The target was a YciI family protein from Runella. The site on it combined a helical stretch, where hydrophobic and charged side chains sat close together, with a neighbouring loop.

Target sequence: MLYVIHAYDYTDAEALERRMTARPHHLEGAKTLKENGNFVMGGALLDPEGKMIGSMMVVDFDTEDQMNQWLHNDPYVTGKVWERIDAKPFRKADV

Starting binder, a 113-residue nanobody: DVQLQASGGGSVQAGGSLRLSCVASQNTSSFAFIGWYRQVPGSQRERVALIQGRAPDYAGSVEGRFTISRDNAKNSIYLQMNNLKPEDSAVYYCRATDSRDYWGQGTQVTVSS

Predicted structure:
Amino acid sequence: MLYVIHAYDYTDAEALERRMTARPHHLEGAKTLKENGNFVMGGALLDPEGKMIGSMMVVDFDTEDQMNQWLHNDPYVTGKVWERIDAKPFRKADV
Amino acid sequence: DVQLQASGGGSVQAGGSLRLSCVASQNTSSFAFIGWYRQVPGSQRERVALIQGRAPDYAGSVEGRFTISRDNAKNSIYLQMNNLKPEDSAVYYCRATDSRDYWGQGTQVTVSS
């Protein structure tokens, strides 16, 4: 099952530093997801000035529980980068 | 590996100006974040100014006085520091990061009243 994740960062004065600190580990985790066949695509959401304000990911897990276990251990969750997370089952359009 | 070389520090009276330079061994646009931190002995390093793509970010204590800029032809970023205050005295480090984190050796800025 595909899942689409929209996540939005905290906006306090320290939020940028938390993202920068966590980002190397987050990207390493994304590489592991890709190696295991769980990563479809992802990247940073940007404001009009090009600042990172959140993330979008599309991931593939057999169960919602497996997806949630991964999600709750992501460095952007444990490092308090993402304030709000919306995860939904997702179907890719056939085009 | 990436090397970062910081320069341009020195001594100046309050109200003066300095321009710091950081030269990278590769294109500066290849980093998600690049810019400047500073540290006073006994304190943690604090963010001064960073670039994310084209978006500059400034610490509140330096906003309006400092300007970060980039010269892609020279693989360099600059920190123009105007209206310097004694509390700006610190070692200034350039930092670049994407999947890995790189630091320069630092350059001393000393502002006397």

Residues are numbered sequentially along each chain, not by an antibody scheme. Every structure and outcome here came from computed predictions of the interface, not from measurement.

In the starting model, the binder's Phe33 lay against the target's Leu16, Met20 and Met52. Binder Tyr37 and Arg95 held target Glu17, binder Asp98 paired with target Arg23, and CDR2 met the target's loop.

## Step 1: positions 52 and 98

Changing glutamine 52 to phenylalanine and aspartate 98 to serine lowered predicted affinity. In CDR2, Gln52 had rested on target Lys51 and hydrogen-bonded to the backbone of target Met52. In CDR3, Asp98 had formed a salt bridge with target Arg23. The variant could not be placed reliably, but neither new side chain could reproduce those polar bonds.

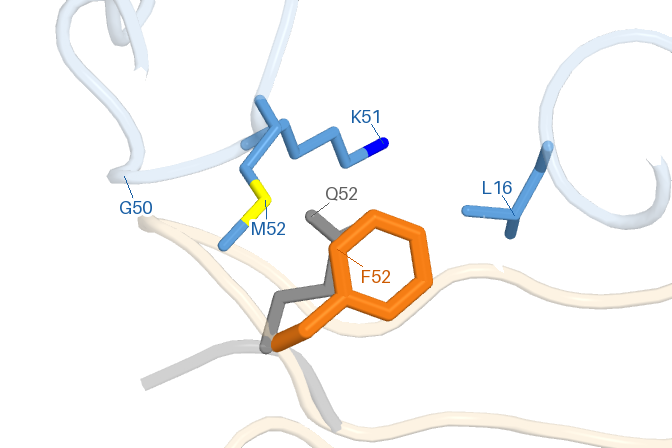
Glutamine 52 to phenylalanine, overlaid on the earlier pose near target Lys51 and Met52, with the old side chain gray, the new one orange and target residues blue. Each close-up shows one of several predicted models, with close polar atoms joined by dashes; the text counts only contacts that most of the models share.

## Step 2: positions 52 and 57

With glutamine 52 to arginine and aspartate 57 to glutamine, predicted affinity was lower than at the start. The original CDR2 residues had touched the target's Lys51 and Leu16, respectively. Their replacements' positions were uncertain, though arginine may have been repelled by the lysine.

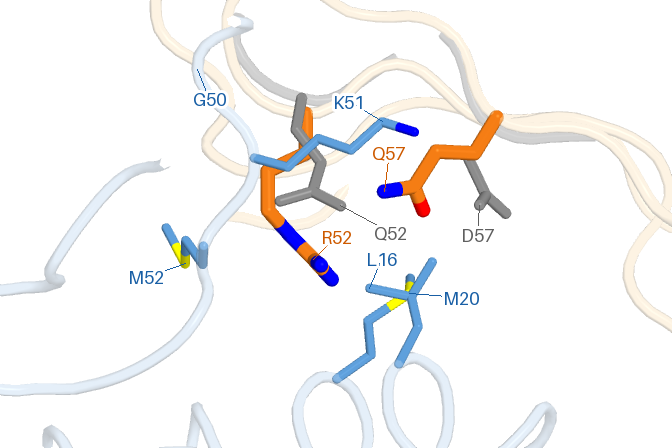
Glutamine 52 to arginine and aspartate 57 to glutamine, overlaid on the earlier pose near target Leu16 and Lys51.

## Step 3: positions 33 and 54

Phenylalanine 33 to tyrosine and arginine 54 to tryptophan left predicted affinity about unchanged. Tyr33, in CDR1, kept the old ring's hydrophobic partners. Trp54 lay against target Glu49 and Gly50, where arginine had only grazed Glu49, but binder Asp57 lost touch with target Leu16. The starting design stayed.

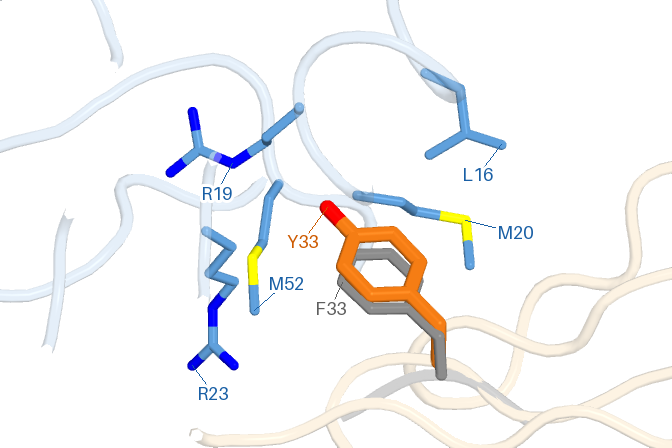
Phenylalanine 33 to tyrosine, beside target Leu16, Met20 and Met52.

## Step 4: positions 97 and 99

After threonine 97 to aspartate and serine 99 to phenylalanine, both in CDR3, predicted affinity fell. Thr97 had brushed target Met20 and Pro24, and Ser99 had rested on target Leu27. No dependable arrangement emerged. A charge beside that nonpolar patch, or the added ring's bulk, could have been responsible.

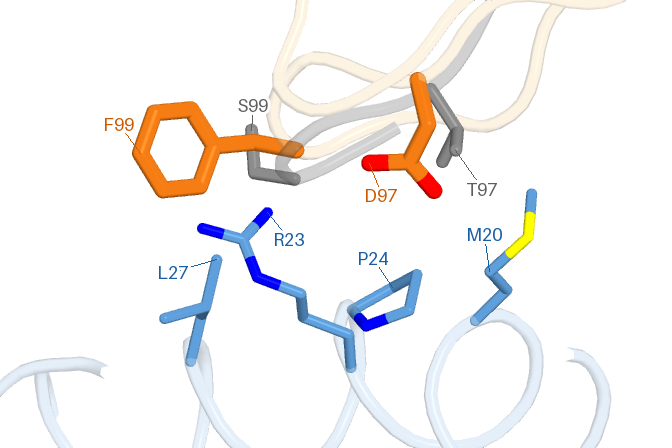
Threonine 97 to aspartate and serine 99 to phenylalanine, overlaid on the earlier pose near target Met20, Pro24 and Leu27.

## Step 5: positions 33 and 52

Phenylalanine 33 to tyrosine, now with glutamine 52 to glutamate, raised predicted affinity, making this the best design so far. Tyr33 kept target Leu16 and Met20 but let go of target Met52. Glu52 preserved glutamine's contacts, and its negative charge plausibly suited target Lys51.

Elsewhere in the binder, framework Arg47 gained a salt bridge to target Glu17, Asp57 left target Leu16, and Asp98 lost its backbone hydrogen bond to target Arg23. Neither edit could be credited alone.

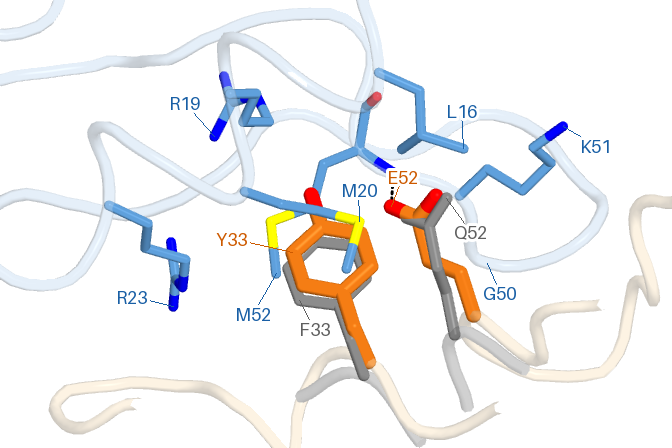
Phenylalanine 33 to tyrosine and glutamine 52 to glutamate, with target Leu16, Met20, Lys51 and Met52.

## Step 6: positions 33 and 52

Tyrosine 33 to phenylalanine and glutamate 52 to isoleucine sent predicted affinity far below the best design so far. The model gave no trustworthy new contacts. Isoleucine, however, had neither a charge to complement target Lys51 nor a side chain able to hydrogen-bond to the backbone of target Met52.

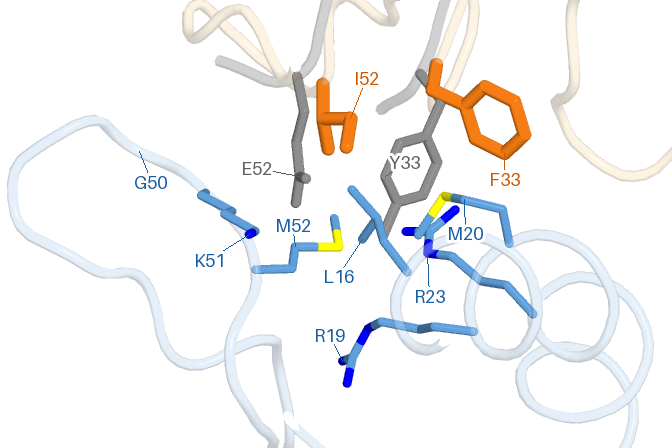
Tyrosine 33 to phenylalanine and glutamate 52 to isoleucine, with target Met20, Lys51 and Met52.

## Step 7: positions 52 and 100

With glutamate 52 to tryptophan and arginine 100 to serine, predicted affinity fell sharply. Arg100, in CDR3, had only skimmed target Pro24, whereas Glu52 had bonded to the target's loop. The variant's placement was unresolved, but a bulky ring at that polar contact seemed the likelier cause.

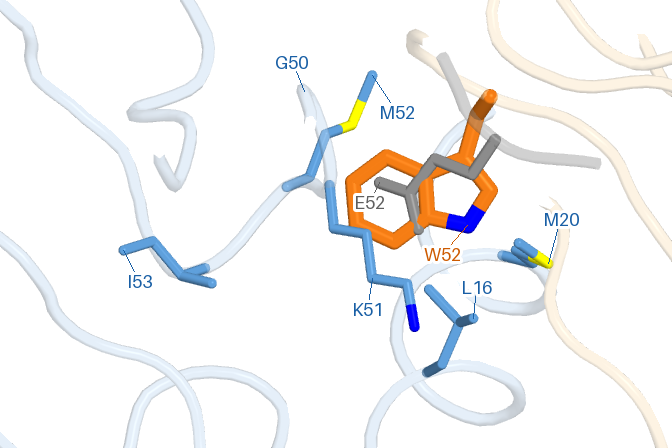
Glutamate 52 to tryptophan, near target Gly50, Lys51 and Met52.

## Step 8: positions 53 and 95

Glycine 53 to asparagine and arginine 95 to valine gave much lower predicted affinity. Gly53 had sat at the edge of target Glu49 and Gly50. Arg95 had formed a salt bridge with target Glu17 and leaned on target Met20. The new geometry was unclear, but valine could not supply that bridge, and asparagine may have strained CDR2.

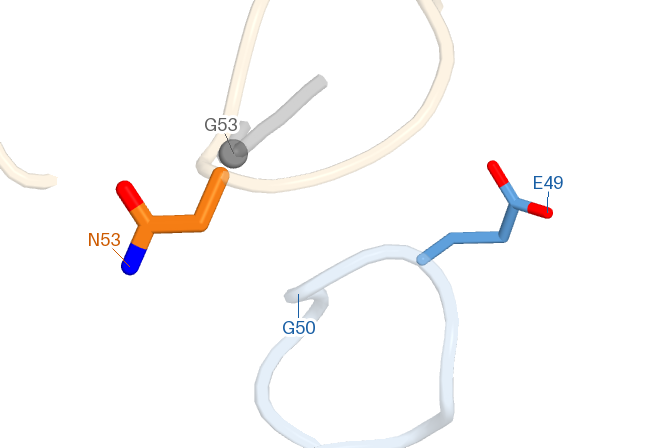
Glycine 53 to asparagine, overlaid on the earlier pose beside target Glu49 and Gly50.

## Step 9: positions 33 and 97

Tyrosine 33 to phenylalanine and threonine 97 to phenylalanine brought a large fall in predicted affinity. Both old residues had bordered target Met20, the tyrosine firmly and the threonine lightly. A ring at 97 may have crowded the helix, though the model was too uncertain to show it.

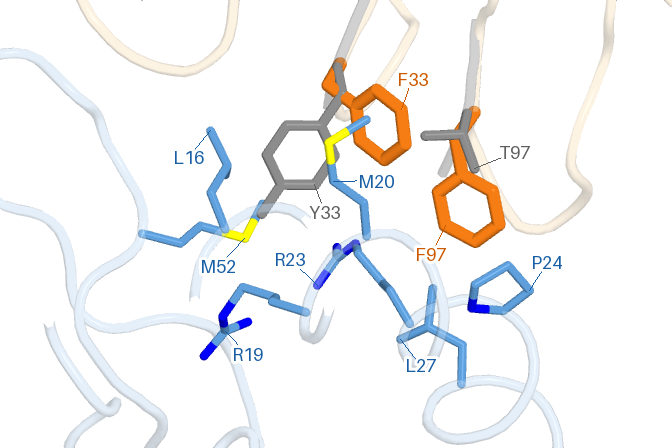
Tyrosine 33 and threonine 97 each changed to phenylalanine, overlaid on the earlier pose near target Met20, Arg23 and Pro24.

## Step 10: positions 29 and 97

With serine 29 to aspartate and threonine 97 to isoleucine, predicted affinity rose greatly, and both edits were carried forward. Position 29, in CDR1, made no lasting target contact before or after. Ile97 settled onto target Met20 and Pro24, which threonine had hardly reached.

The binder's Ala32 and Tyr33 also gained contact with target Arg23, while Arg95 left target Met20. Trading threonine's hydroxyl for more hydrocarbon probably suited this nonpolar patch, although a contribution from Asp29 could not be excluded.

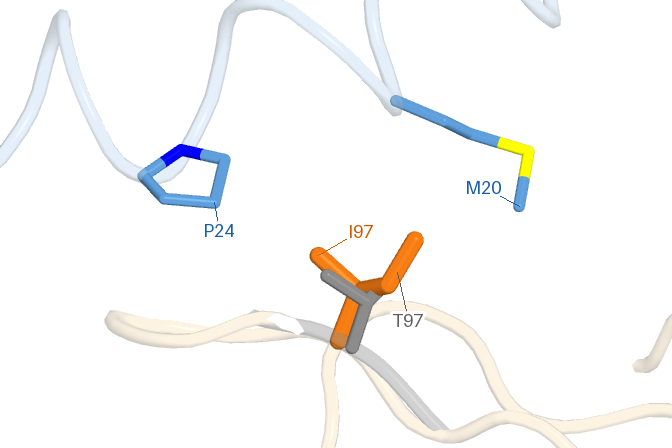
Threonine 97 to isoleucine, beside target Met20 and Pro24.

## Step 11: positions 55 and 98

Alanine 55 to arginine and aspartate 98 to tryptophan left predicted affinity far lower than in the step 10 design. Ala55 had made a backbone hydrogen bond with target Lys51, and Asp98 a salt bridge with target Arg23. The variant found no reliable fit. Losing that bridge, as in step 1, was a plausible cost, as was adding positive charge near the lysine.

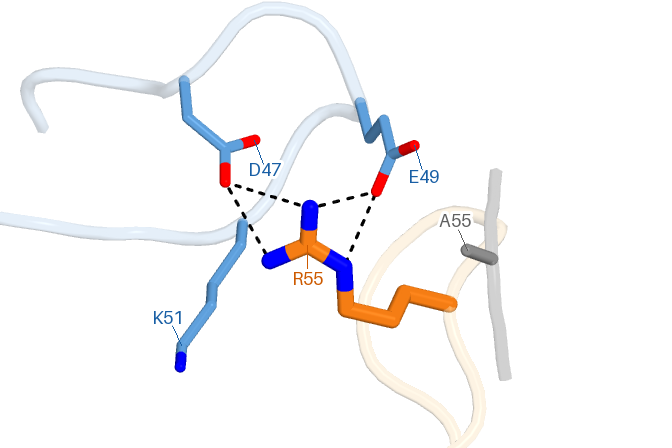
Alanine 55 to arginine, near target Asp47, Glu49 and Lys51.

## Step 12: positions 33 and 57

After tyrosine 33 to arginine and aspartate 57 to threonine, predicted affinity fell steeply. Tyr33 had spanned target Leu16, Met20 and Arg23, while Asp57 had made only glancing contacts. The new contacts could not be assigned, but arginine seemed ill suited to a hydrophobic patch flanked by the target's own arginines.

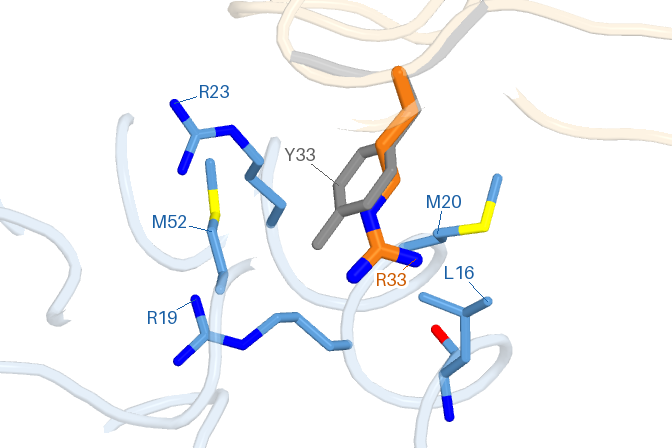
Tyrosine 33 to arginine, overlaid on the earlier pose among target Leu16, Arg19, Met20 and Arg23.

## Step 13: positions 33 and 52

Tyrosine 33 to phenylalanine and glutamate 52 to glutamine, reversing step 5, made predicted affinity much lower. Phe33 kept target Leu16 and Met20 but exchanged Arg23 for Arg19 and Met52. Gln52 made the same contacts as glutamate, without the charge.

Binder Ile97 lost target Pro24, binder Arg47 lost target Leu16, and Asp98's salt bridge to target Arg23 gave way to a backbone hydrogen bond. New CDR2 contacts with target Pro48 and Leu16 evidently did not compensate. The tyrosine and glutamate pair may therefore have helped seat the wider interface.

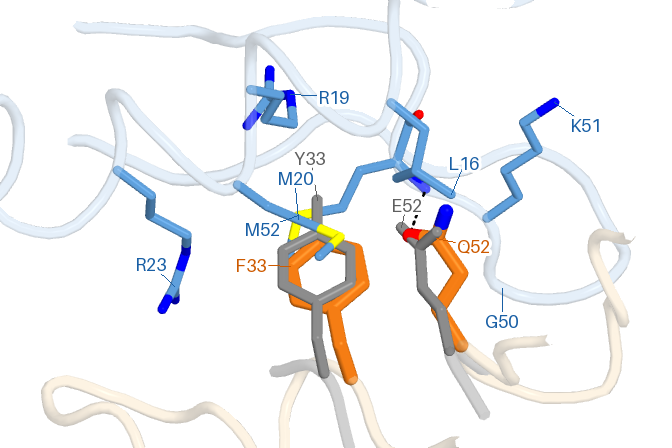
Tyrosine 33 to phenylalanine and glutamate 52 to glutamine, with target Met20, Arg23, Lys51 and Met52.

## Step 14: positions 55 and 97

Alanine 55 to tyrosine and isoleucine 97 to valine lowered predicted affinity. Tyr55 leaned on target Glu49 in place of alanine's backbone hydrogen bond with target Lys51, and binder Arg54 lost its backbone bond to Glu49. Val97 still touched target Met20 and Pro24. The lost hydrogen bonds, valine's smaller surface or both could explain the fall.

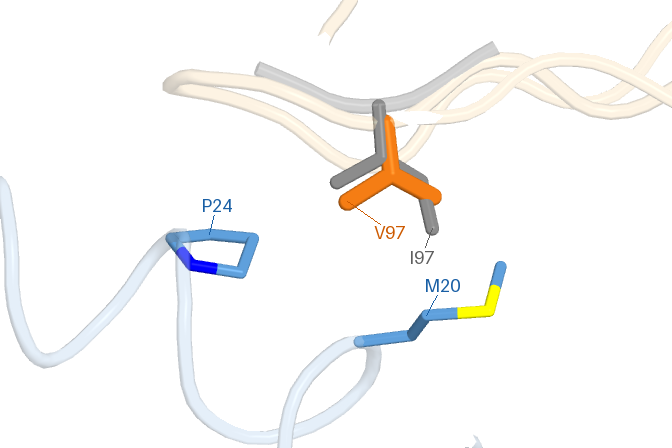
Isoleucine 97 to valine, beside target Met20 and Pro24.

## Step 15: positions 56 and 100

With proline 56 to leucine and arginine 100 to tyrosine, predicted affinity was higher, and this became the best design so far. Leu56 gave up proline's faint contact with target Lys51. Tyr100 brushed target Pro24, as arginine had, and also target Lys31.

These light contacts did not explain the gain. It may have been indirect, since binder Tyr33 now reached target Arg19 and binder Arg54 rested against target Glu49.

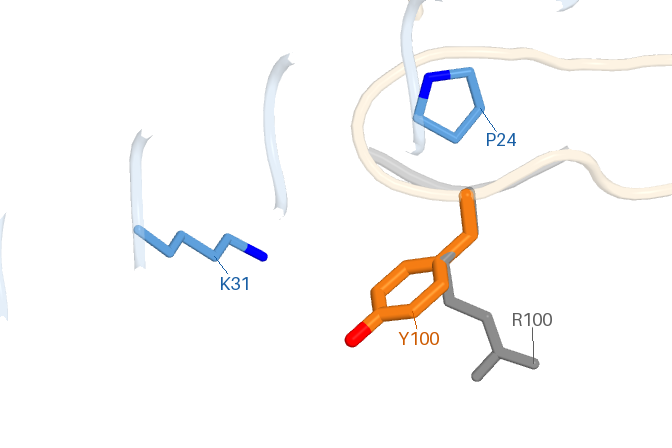
Arginine 100 to tyrosine, near target Pro24 and Lys31.

## Step 16: positions 52 and 100

Glutamate 52 to glutamine and tyrosine 100 to aspartate put predicted affinity below that of the step 15 design. Gln52 kept its contacts with target Lys51 and Met52, while Asp100 grazed target Pro24 but no longer Lys31. As in step 13, removing the charge beside Lys51 may have mattered, but that edit was never tested alone.

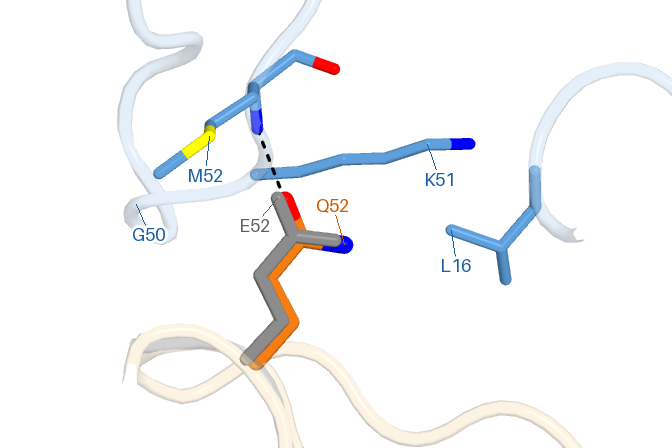
Glutamate 52 to glutamine, beside target Lys51 and Met52.

## What this target wants

The best design overall came from step 15, with predicted affinity far above the start and a confidently modelled interface. It carried Asp29, Tyr33, Glu52, Leu56, Ile97 and Tyr100.

Final sequence: DVQLQASGGGSVQAGGSLRLSCVASQNTDSFAYIGWYRQVPGSQRERVALIEGRALDYAGSVEGRFTISRDNAKNSIYLQMNNLKPEDSAVYYCRAIDSYDYWGQGTQVTVSS

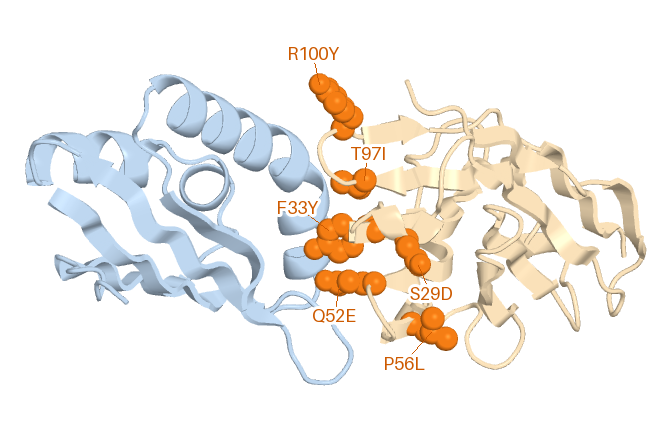
The whole final complex, with the target pale blue, the binder pale orange and side chains that differ from the start as orange spheres.

Along the target's helical stretch, the predictions favored a binder tyrosine at 33, covering Leu16, Arg19, Met20 and Arg23, and a medium-sized hydrophobic isoleucine at 97, covering Met20 and Pro24. Around that core they favored polar partners: binder Tyr37, Arg47 and Arg95 for target Glu17, and binder Asp98 for target Arg23. At the loop, they favored a glutamate at 52, beside target Lys51 and bonded to the Met52 backbone, with binder residues 54 and 55 making backbone hydrogen bonds to target Glu49.

Because edits came in pairs, the cautions are inferences. The predictions argued against removing the salt bridges at 95 and 98, placing arginine at 33 or 52, making 52 hydrophobic, enlarging 55, or putting an acid or an aromatic ring at 97.